How can a small helical protein cover exposed greasy side chains while also satisfying the polar groups around them? That is the problem posed by Immunity protein 53 from Bacillales, where the site mixes aromatic and aliphatic residues with amides, charges and open loop backbone.

Target sequence: MRKYVKLEVPEVNIHPLRITEGWKVNYNNFFEIDPRNLEPDDDCWFMFTESLLQLYHEKSSITLDLGWNLDISPDGNYLVWIIKNMDWENPIHEFTSDNYKKVIEYIEFHLKQITFTW

Starting minibinder, 83 residues: GLKEEALELIEEIKEEVESKGFDETDTAIVILDPISEKIDEEEDEELIEEIIDFLIRIVPIRFNDPELVSFLLEKLKKFLEKN

Structure prediction before any mutation:
Amino acid sequence: MRKYVKLEVPEVNIHPLRITEGWKVNYNNFFEIDPRNLEPDDDCWFMFTESLLQLYHEKSSITLDLGWNLDISPDGNYLVWIIKNMDWENPIHEFTSDNYKKVIEYIEFHLKQITFTW
Amino acid sequence: GLKEEALELIEEIKEEVESKGFDETDTAIVILDPISEKIDEEEDEELIEEIIDFLIRIVPIRFNDPELVSFLLEKLKKFLEKN
């Protein structure tokens, strides 16, 4: 690497998730960025942290949590936890993938299942 | 020099963010640490200022808490105005 630091402002938007009824958004920093399209030195990696998305379904007391394991690292993965009653030690479901589209599919499936079950 | 002042600024921000107890404190620390590393690696003052300017640009994108955003931007912009 030469002495020049290449710093670019990310041109990113929040991914438009199909959030079903009954879910509250605690926070949403889940951007429309496919990590498989990023070079290891891409500044967009700054958008990949352990706290990306957290949704809460009040009727069931279920939380859906999405993060990128290994903050700011191309070697990380998305991690989705679905937990009940704030019991983070015993998640109901756990899903790990570096595949942006599979993560969306997994999240949206569970949002719908929980909305129509509870 | 500018480098030492920038590194001290980042440390001051980290300490204040932790003290104030923002909800996004952990995310702020995670982002600020690599910024400190980038600053520490640079000798060119223009590049150090570019790193601070980059941080100013990503703060409103990456953080949701308007109080935290205002705090970070005020500190970072004041640093660049002074230099």
């Amino acid at each position: 690497m030469r002495k020049y630091v290449k710093l670019e402002v990310p041109e990113v938007n929040i991914h438009p998730l199909r959030i079903t009824e009954g879910w509250k958004v605690n926070y949403n920093n889940f951007f429309e960025i496919d990590p498989r399209n990023l070079e290891p030195d891409d500044d967009c990696w700054f958008m990949f942290t352990e706290s990306l998305l957290q949704l809460y379904h009040e009727k069931s007391s279920i939380t859906l949590d999405l993060g990128w394991n290994l903050d700011i690292s191309p070697d990380g993965n998305y991690l989705v936890w679905i937990i009940k009653n704030m019991d983070w030690e015993n998640p109901i479901h756990e899903f790990t993938s570096d595949n942006y589209k599979k993560v969306i599919e997994y999240i949206e499936f569970h949002l719908k299942q929980i909305t129509f079950t509870w | 020099g500018l480098k030492e002042e920038a590194l001290e600024l980042i440390e001051e921000i980290k300490e204040e963010v932790e003290s104030k107890g923002f909800d996004e404190t952990d995310t702020a620390i995670v982002i600020l640490d690599p910024i400190s590393e980038k600053i520490d690696e640079e000798e060119d003052e223009e590049l150090i200022e570019e790193i601070i300017d980059f941080l100013i640009r990503i703060v409103p994108i990456r953080f949701n808490d308007p109080e935290l955003v205002s705090f970070l931007l005020e500190k970072l912009k004041k640093f660049l105005e002074k230099n």

All structures and binding effects here are computed, and none is measured. Each trial alters the parent sequence, the best binder so far, and its changes are carried forward only if the variant ranks better. Changed positions always belong to the binder.

What follows from E to W at position 42 and N to L at position 64?

Result: The variant ranks worse, and its pose is uncertain. In the parent sequence, loop residue E42 has no steady contact, while N64 hydrogen-bonds to target N29. Leucine's side chain cannot make that bond, which may contribute.

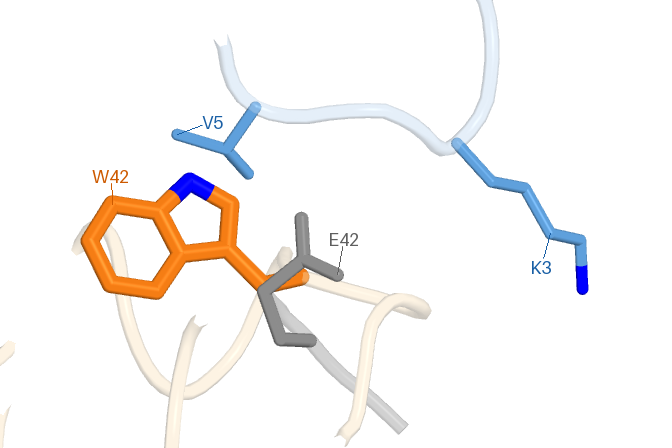
E to W at position 42, overlaid on the parent pose near target K3 and V5, with the old side chain gray, the new one orange and target residues blue. These views use one predicted model apiece and draw its polar contacts as dashes; only those that persist from model to model count as bonds in the text.

How does the binder respond to T to A at position 27, L to D at 47 and E to H at 50?

Result: Predicted binding is essentially unchanged, so the parent sequence stays. In helix 3, D47 and H50 settle against target V5, and H50 also meets target L7 and hydrogen-bonds to its backbone. In helix 2, A27 gives up faint contact with target T49 and S51. The added contacts bring no clear net gain.

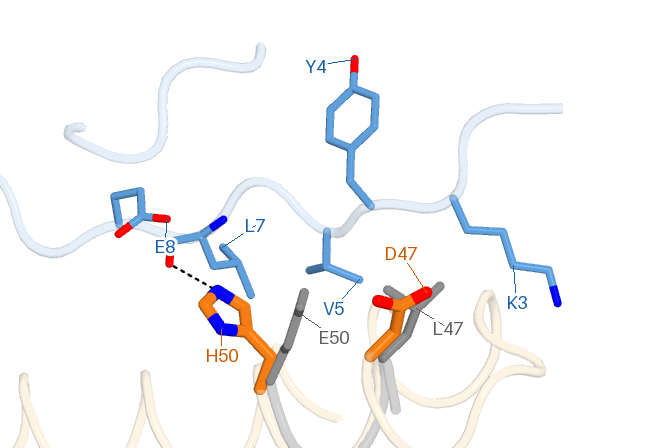
E to H at position 50 and L to D at 47, beside target Y4, V5 and L7.

What about V to L at position 30 with R to M at 62?

Result: Predicted binding is reduced, and no reliable pose emerges. The original V30 rests on target D71 and I72, and R62 hydrogen-bonds to target T49 and the backbone of S51. Methionine keeps a long chain but lacks arginine's donors, a possible cost.

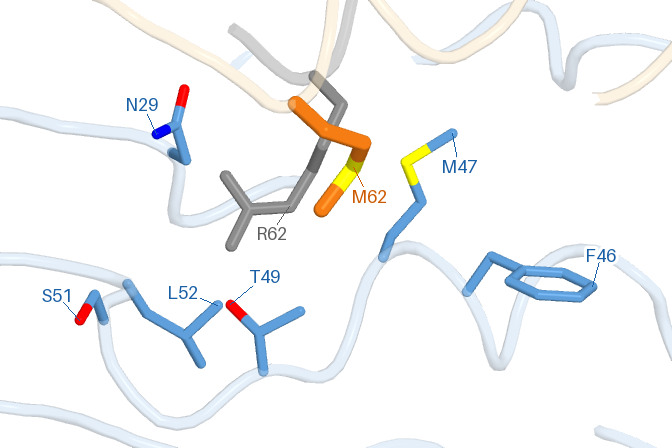
R to M at position 62, among target N29, M47, T49 and S51.

What happens with I to Y at position 51 and F to R at 54?

Result: The design is inferior by the score. Both original helix 3 residues touch target L7, and F54 also reaches target E8, D43 and F46. Arginine may suit this partly greasy patch poorly, though the variant cannot be placed with confidence.

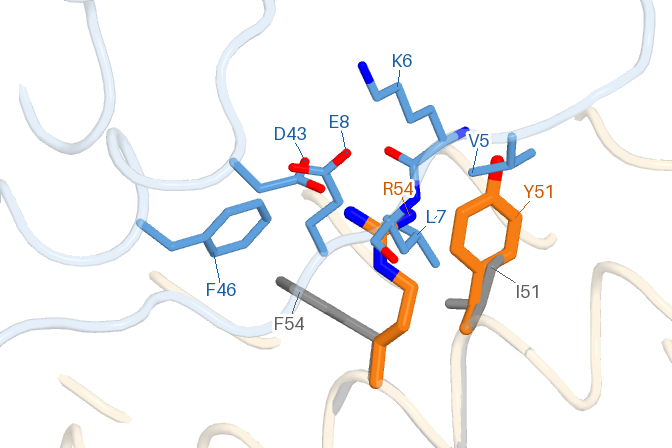
F to R at position 54 and I to Y at 51, overlaid on the parent pose near target L7, E8 and F46.

How do E to I at position 42, F to Y at 54 and R to Y at 62 fare?

Result: Together they are expected to reduce affinity. Position 54 gains a hydroxyl where phenylalanine lay against target L7 and F46, and position 62 loses its hydrogen-bonding guanidinium. Without a dependable pose, the cause stays open.

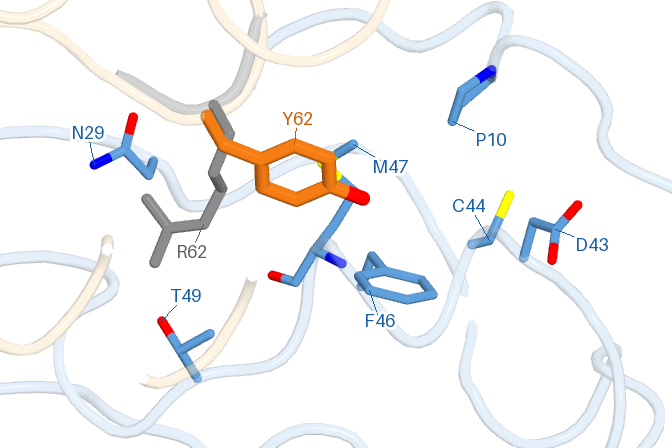
R to Y at position 62, overlaid on the parent pose near target N29, M47 and T49.

What comes of I to W at position 31 and I to L at 61?

Result: This pair ranks worse. Binder I31 lies against target F46, and I61 against target F31 and M47. Both replacements remain hydrophobic, so size or shape may be at fault, but the new contacts are unresolved.

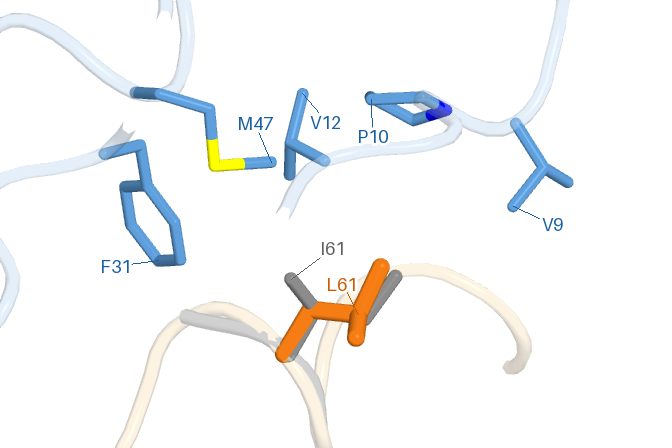
I to L at position 61, overlaid on the parent pose near target V12, F31 and M47.

What is the effect of V to R at position 30 and E to V at 50?

Result: Predicted binding is reduced. Binder V30 sits by target D71 and I72, while binder E50 only grazes target V5 and L7. Arginine could in principle pair with the aspartate, but there is no trustworthy pose to support that.

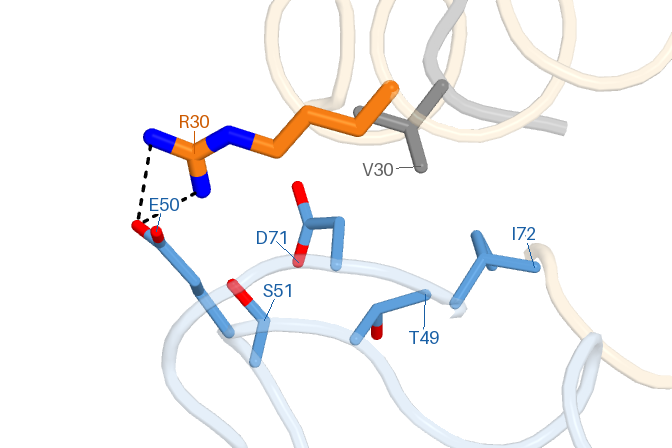
V to R at position 30, near target E50, D71 and I72.

What do D to L at position 23, P to V at 34 and I to L at 58 bring?

Result: Predicted binding is improved, and this becomes the parent sequence. Loop residue L23 finds target Y27, where aspartate had no steady partner. V34 keeps target F46 and adds I72, and L58 retains target F46 and M47. Elsewhere, binder E24 gains a hydrogen bond to target N29, while R62 loses its bond to target S51. Wider hydrophobic coverage and removing a proline from helix 2 may both help, but no change is isolated.

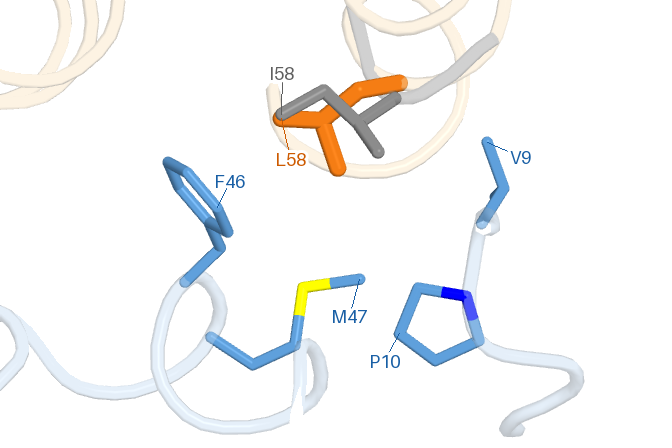
I to L at position 58, beside target V9, F46 and M47.

What about L to F at position 58 with N to H at 64?

Result: The modelled interface deteriorates. F58 adds target P10 to its contacts, but binder R62 loses a hydrogen bond to the backbone of target F46. H64 keeps the bonds that N64 now makes to target N28 and N29, yet leaves Y27. The bulkier rings may disturb the fit nearby.

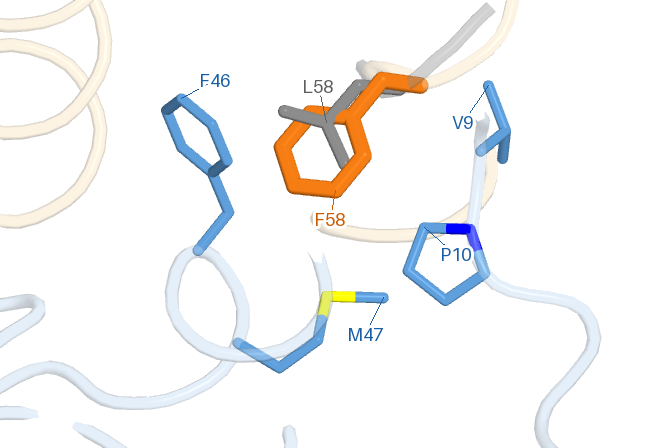
L to F at position 58, beside target P10, F46 and M47.

How do L to D at position 47 and I to K at 61 fare?

Result: They are expected to enhance affinity, and both enter the parent sequence. Where leucine had no steady contact, D47 forms a salt bridge with target R2 and touches V5. K61 keeps target F31, adds V12 and M47, and hydrogen-bonds to the V12 backbone. Lysine plausibly fits because it offers a greasy stem with a donor at its tip. D47 also appeared in the earlier neutral trial, without the salt bridge, so its value may depend on context.

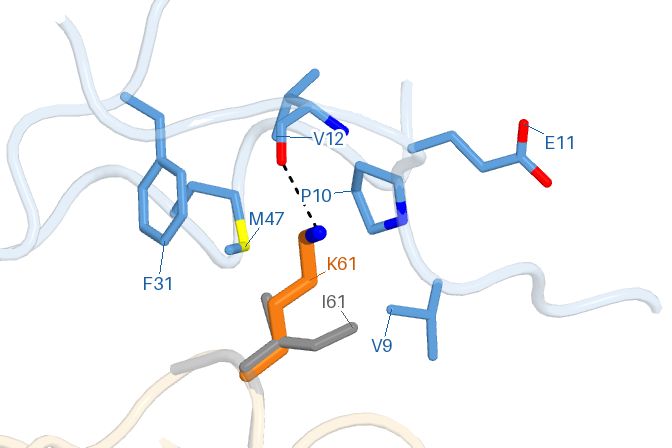
I to K at position 61, among target V12, F31 and M47.

What follows from V to K at position 30 and F to L at 63?

Result: The variant ranks far worse. K30 forms salt bridges with target E50 and D71 but loses valine's contact with target I72. L63 loses a slight touch on target N29, and binder L23 and N64 both leave target Y27. The new charge pairs apparently cannot repay the lost packing.

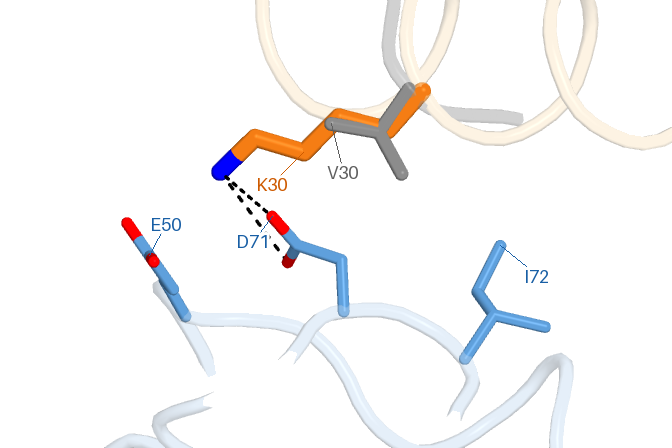
V to K at position 30, beside target E50, D71 and I72.

What happens with F to L at position 54 and K to S at 61?

Result: Predicted binding is greatly reduced. F54 spans target L7, E8, V9 and F46, whereas leucine holds only V9. Serine loses the bond to the target V12 backbone and merely brushes the surface. Both replacements seem too short for these contacts.

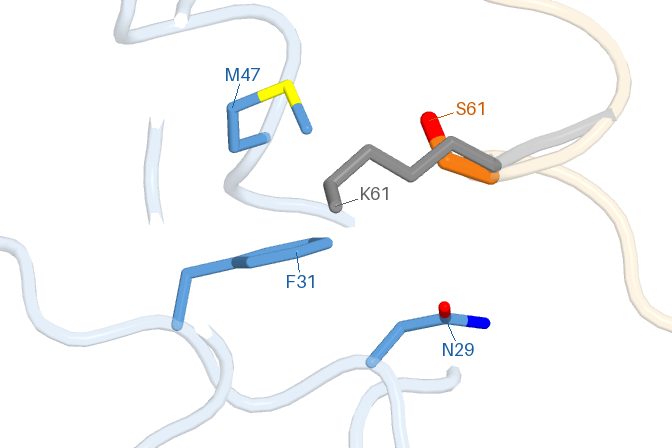
K to S at position 61, with the parent binder overlaid on the new pose near target N29, F31 and M47.

What comes of E to W at position 42 and L to W at 58?

Result: The modelled interface deteriorates sharply. Position 42 touches target V5 either way, but W58 trades target V9 and F46 for M47. Binder V30, V34 and K38 also lose contacts, suggesting that the large indole displaces helix 2.

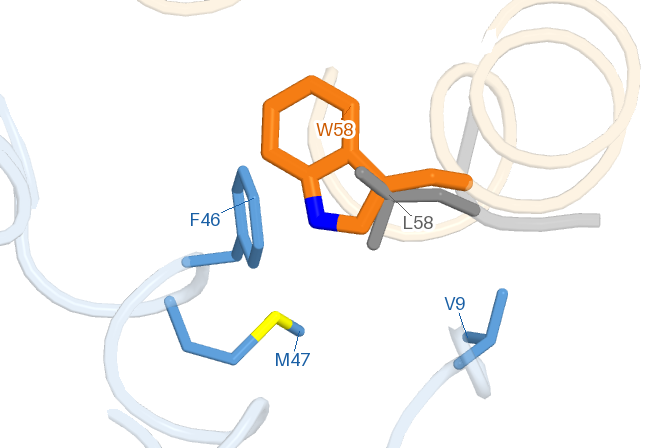
L to W at position 58, beside target V9, F46 and M47.

How does the binder respond to V to E at position 34 and N to H at 64?

Result: It is inferior by the score. E34 keeps valine's partners, target F46 and I72, but putting a charge against them probably carries a desolvation cost. H64 retains the bond to target N29 while losing target Y27 and the N28 backbone.

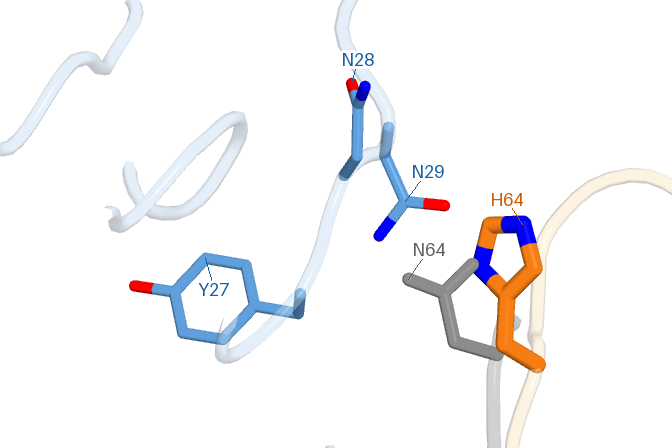
N to H at position 64, beside target Y27, N28 and N29.

What is the effect of T to S at position 25 and N to Q at 64?

Result: The variant is superior by the score and becomes the parent sequence. Neither residue at position 25 steadily touches the target. Q64 keeps the bond to the target N28 backbone but drops Y27 and N29. Binder I31 gains target F46, and K61 shifts from target F31 and M47 to V9. These contacts do not clearly explain the gain.

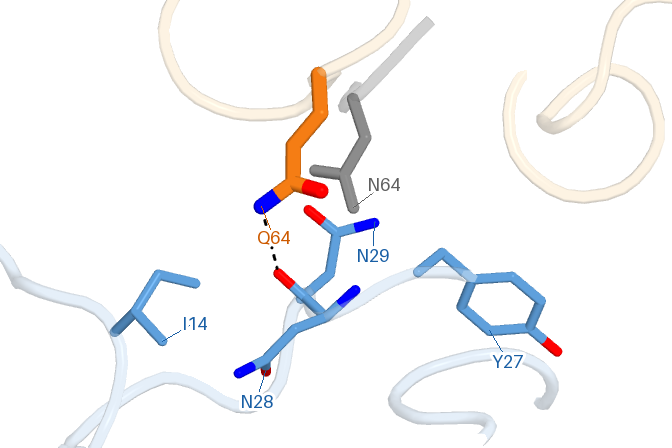
N to Q at position 64, near target Y27, N28 and N29.

What do I to W at position 35 and K to L at 61 bring?

Result: They are expected to reduce affinity substantially. W35 still meets target F46, but binder T27, V30 and I31 lose contacts along the same helix, perhaps through crowding. L61 keeps target V9 and loses V12, including the backbone bond that its side chain cannot make.

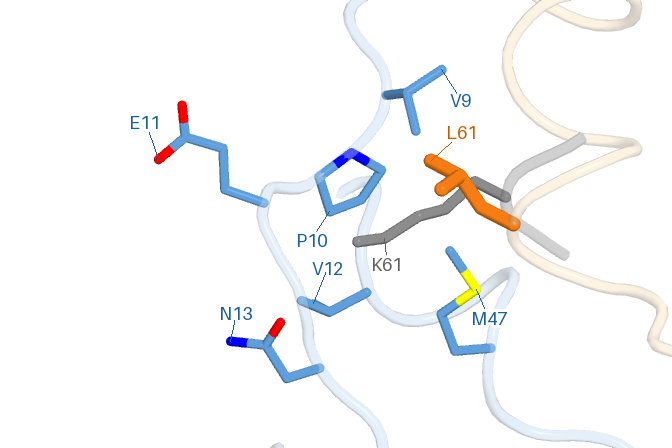
K to L at position 61, near target V9 and V12.

What about E to Q at position 24, D to L at 47 and R to H at 62?

Result: The design ranks far worse. Q24 loses the hydrogen bond to target N29, and L47 gives up the salt bridge to target R2 and the backbone bond to V5. H62 stays on target M47 and gains a backbone hydrogen bond with N29, but arginine's bonds to target F46 and T49 disappear. The combined polar losses are a likely cause.

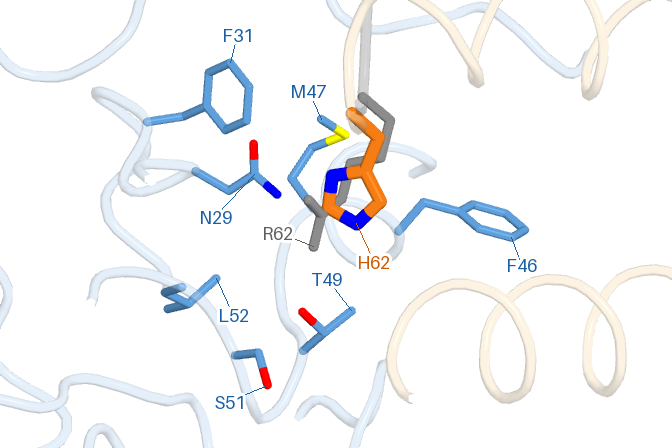
R to H at position 62, among target N29, F46, M47 and T49.

What happens with D to L at position 47 and F to L at 54?

Result: Predicted binding is sharply reduced. L47 touches target Y4 in place of R2 and V5, and binder E42 and D44 also lose packing on that stretch. L54 keeps target L7 and V9 but leaves E8 and F46. Either change could be responsible, as each also appears in another large decline.

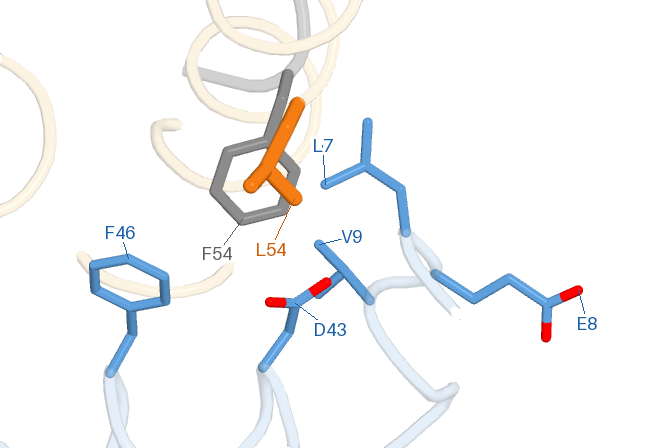
F to L at position 54, among target L7, E8, V9 and F46.

The best design overall ranks far better than the start and has a confidently predicted interface. It carries L23, S25, V34, D47, L58, K61 and Q64.

Final sequence: GLKEEALELIEEIKEEVESKGFLESDTAIVILDVISEKIDEEEDEEDIEEIIDFLIRLVPKRFQDPELVSFLLEKLKKFLEKN

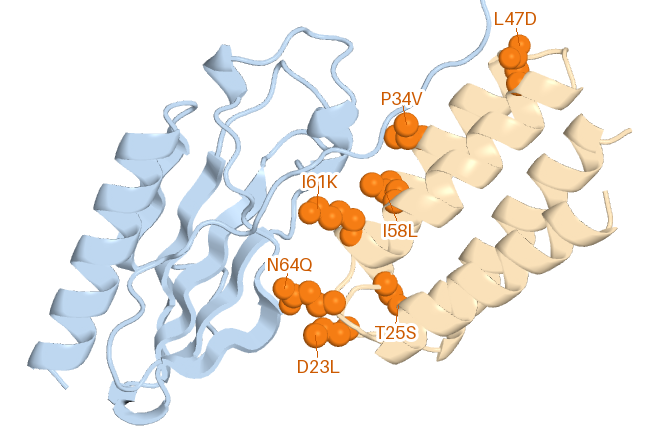
The final complex, with the target pale blue, the binder pale orange and side chains that differ from the start as orange spheres.

For this target, the predictions favor a closely fitted hydrophobic center with polar anchors around it, although every preference is inferred from changes made in combination. Binder I31, V34, I35, F54 and L58 surround target F46, with phenylalanine preferred at 54 and moderate aliphatic side chains at the others. Binder V30 and L23 extend the cover to target I72 and Y27.

At the rim, the favored residues are an aspartate at 47 for target R2 and V5, a lysine at 61 for the target V12 backbone, and an arginine at 62 for target T49 and the F46 backbone. Glutamate at 24 and glutamine at 64 serve target N29 and N28. The predictions argue against large rings at 31, 35 or 58, charges at 30 or 34, a smaller or more polar residue at 54, and replacing the polar anchors with side chains that cannot make their bonds.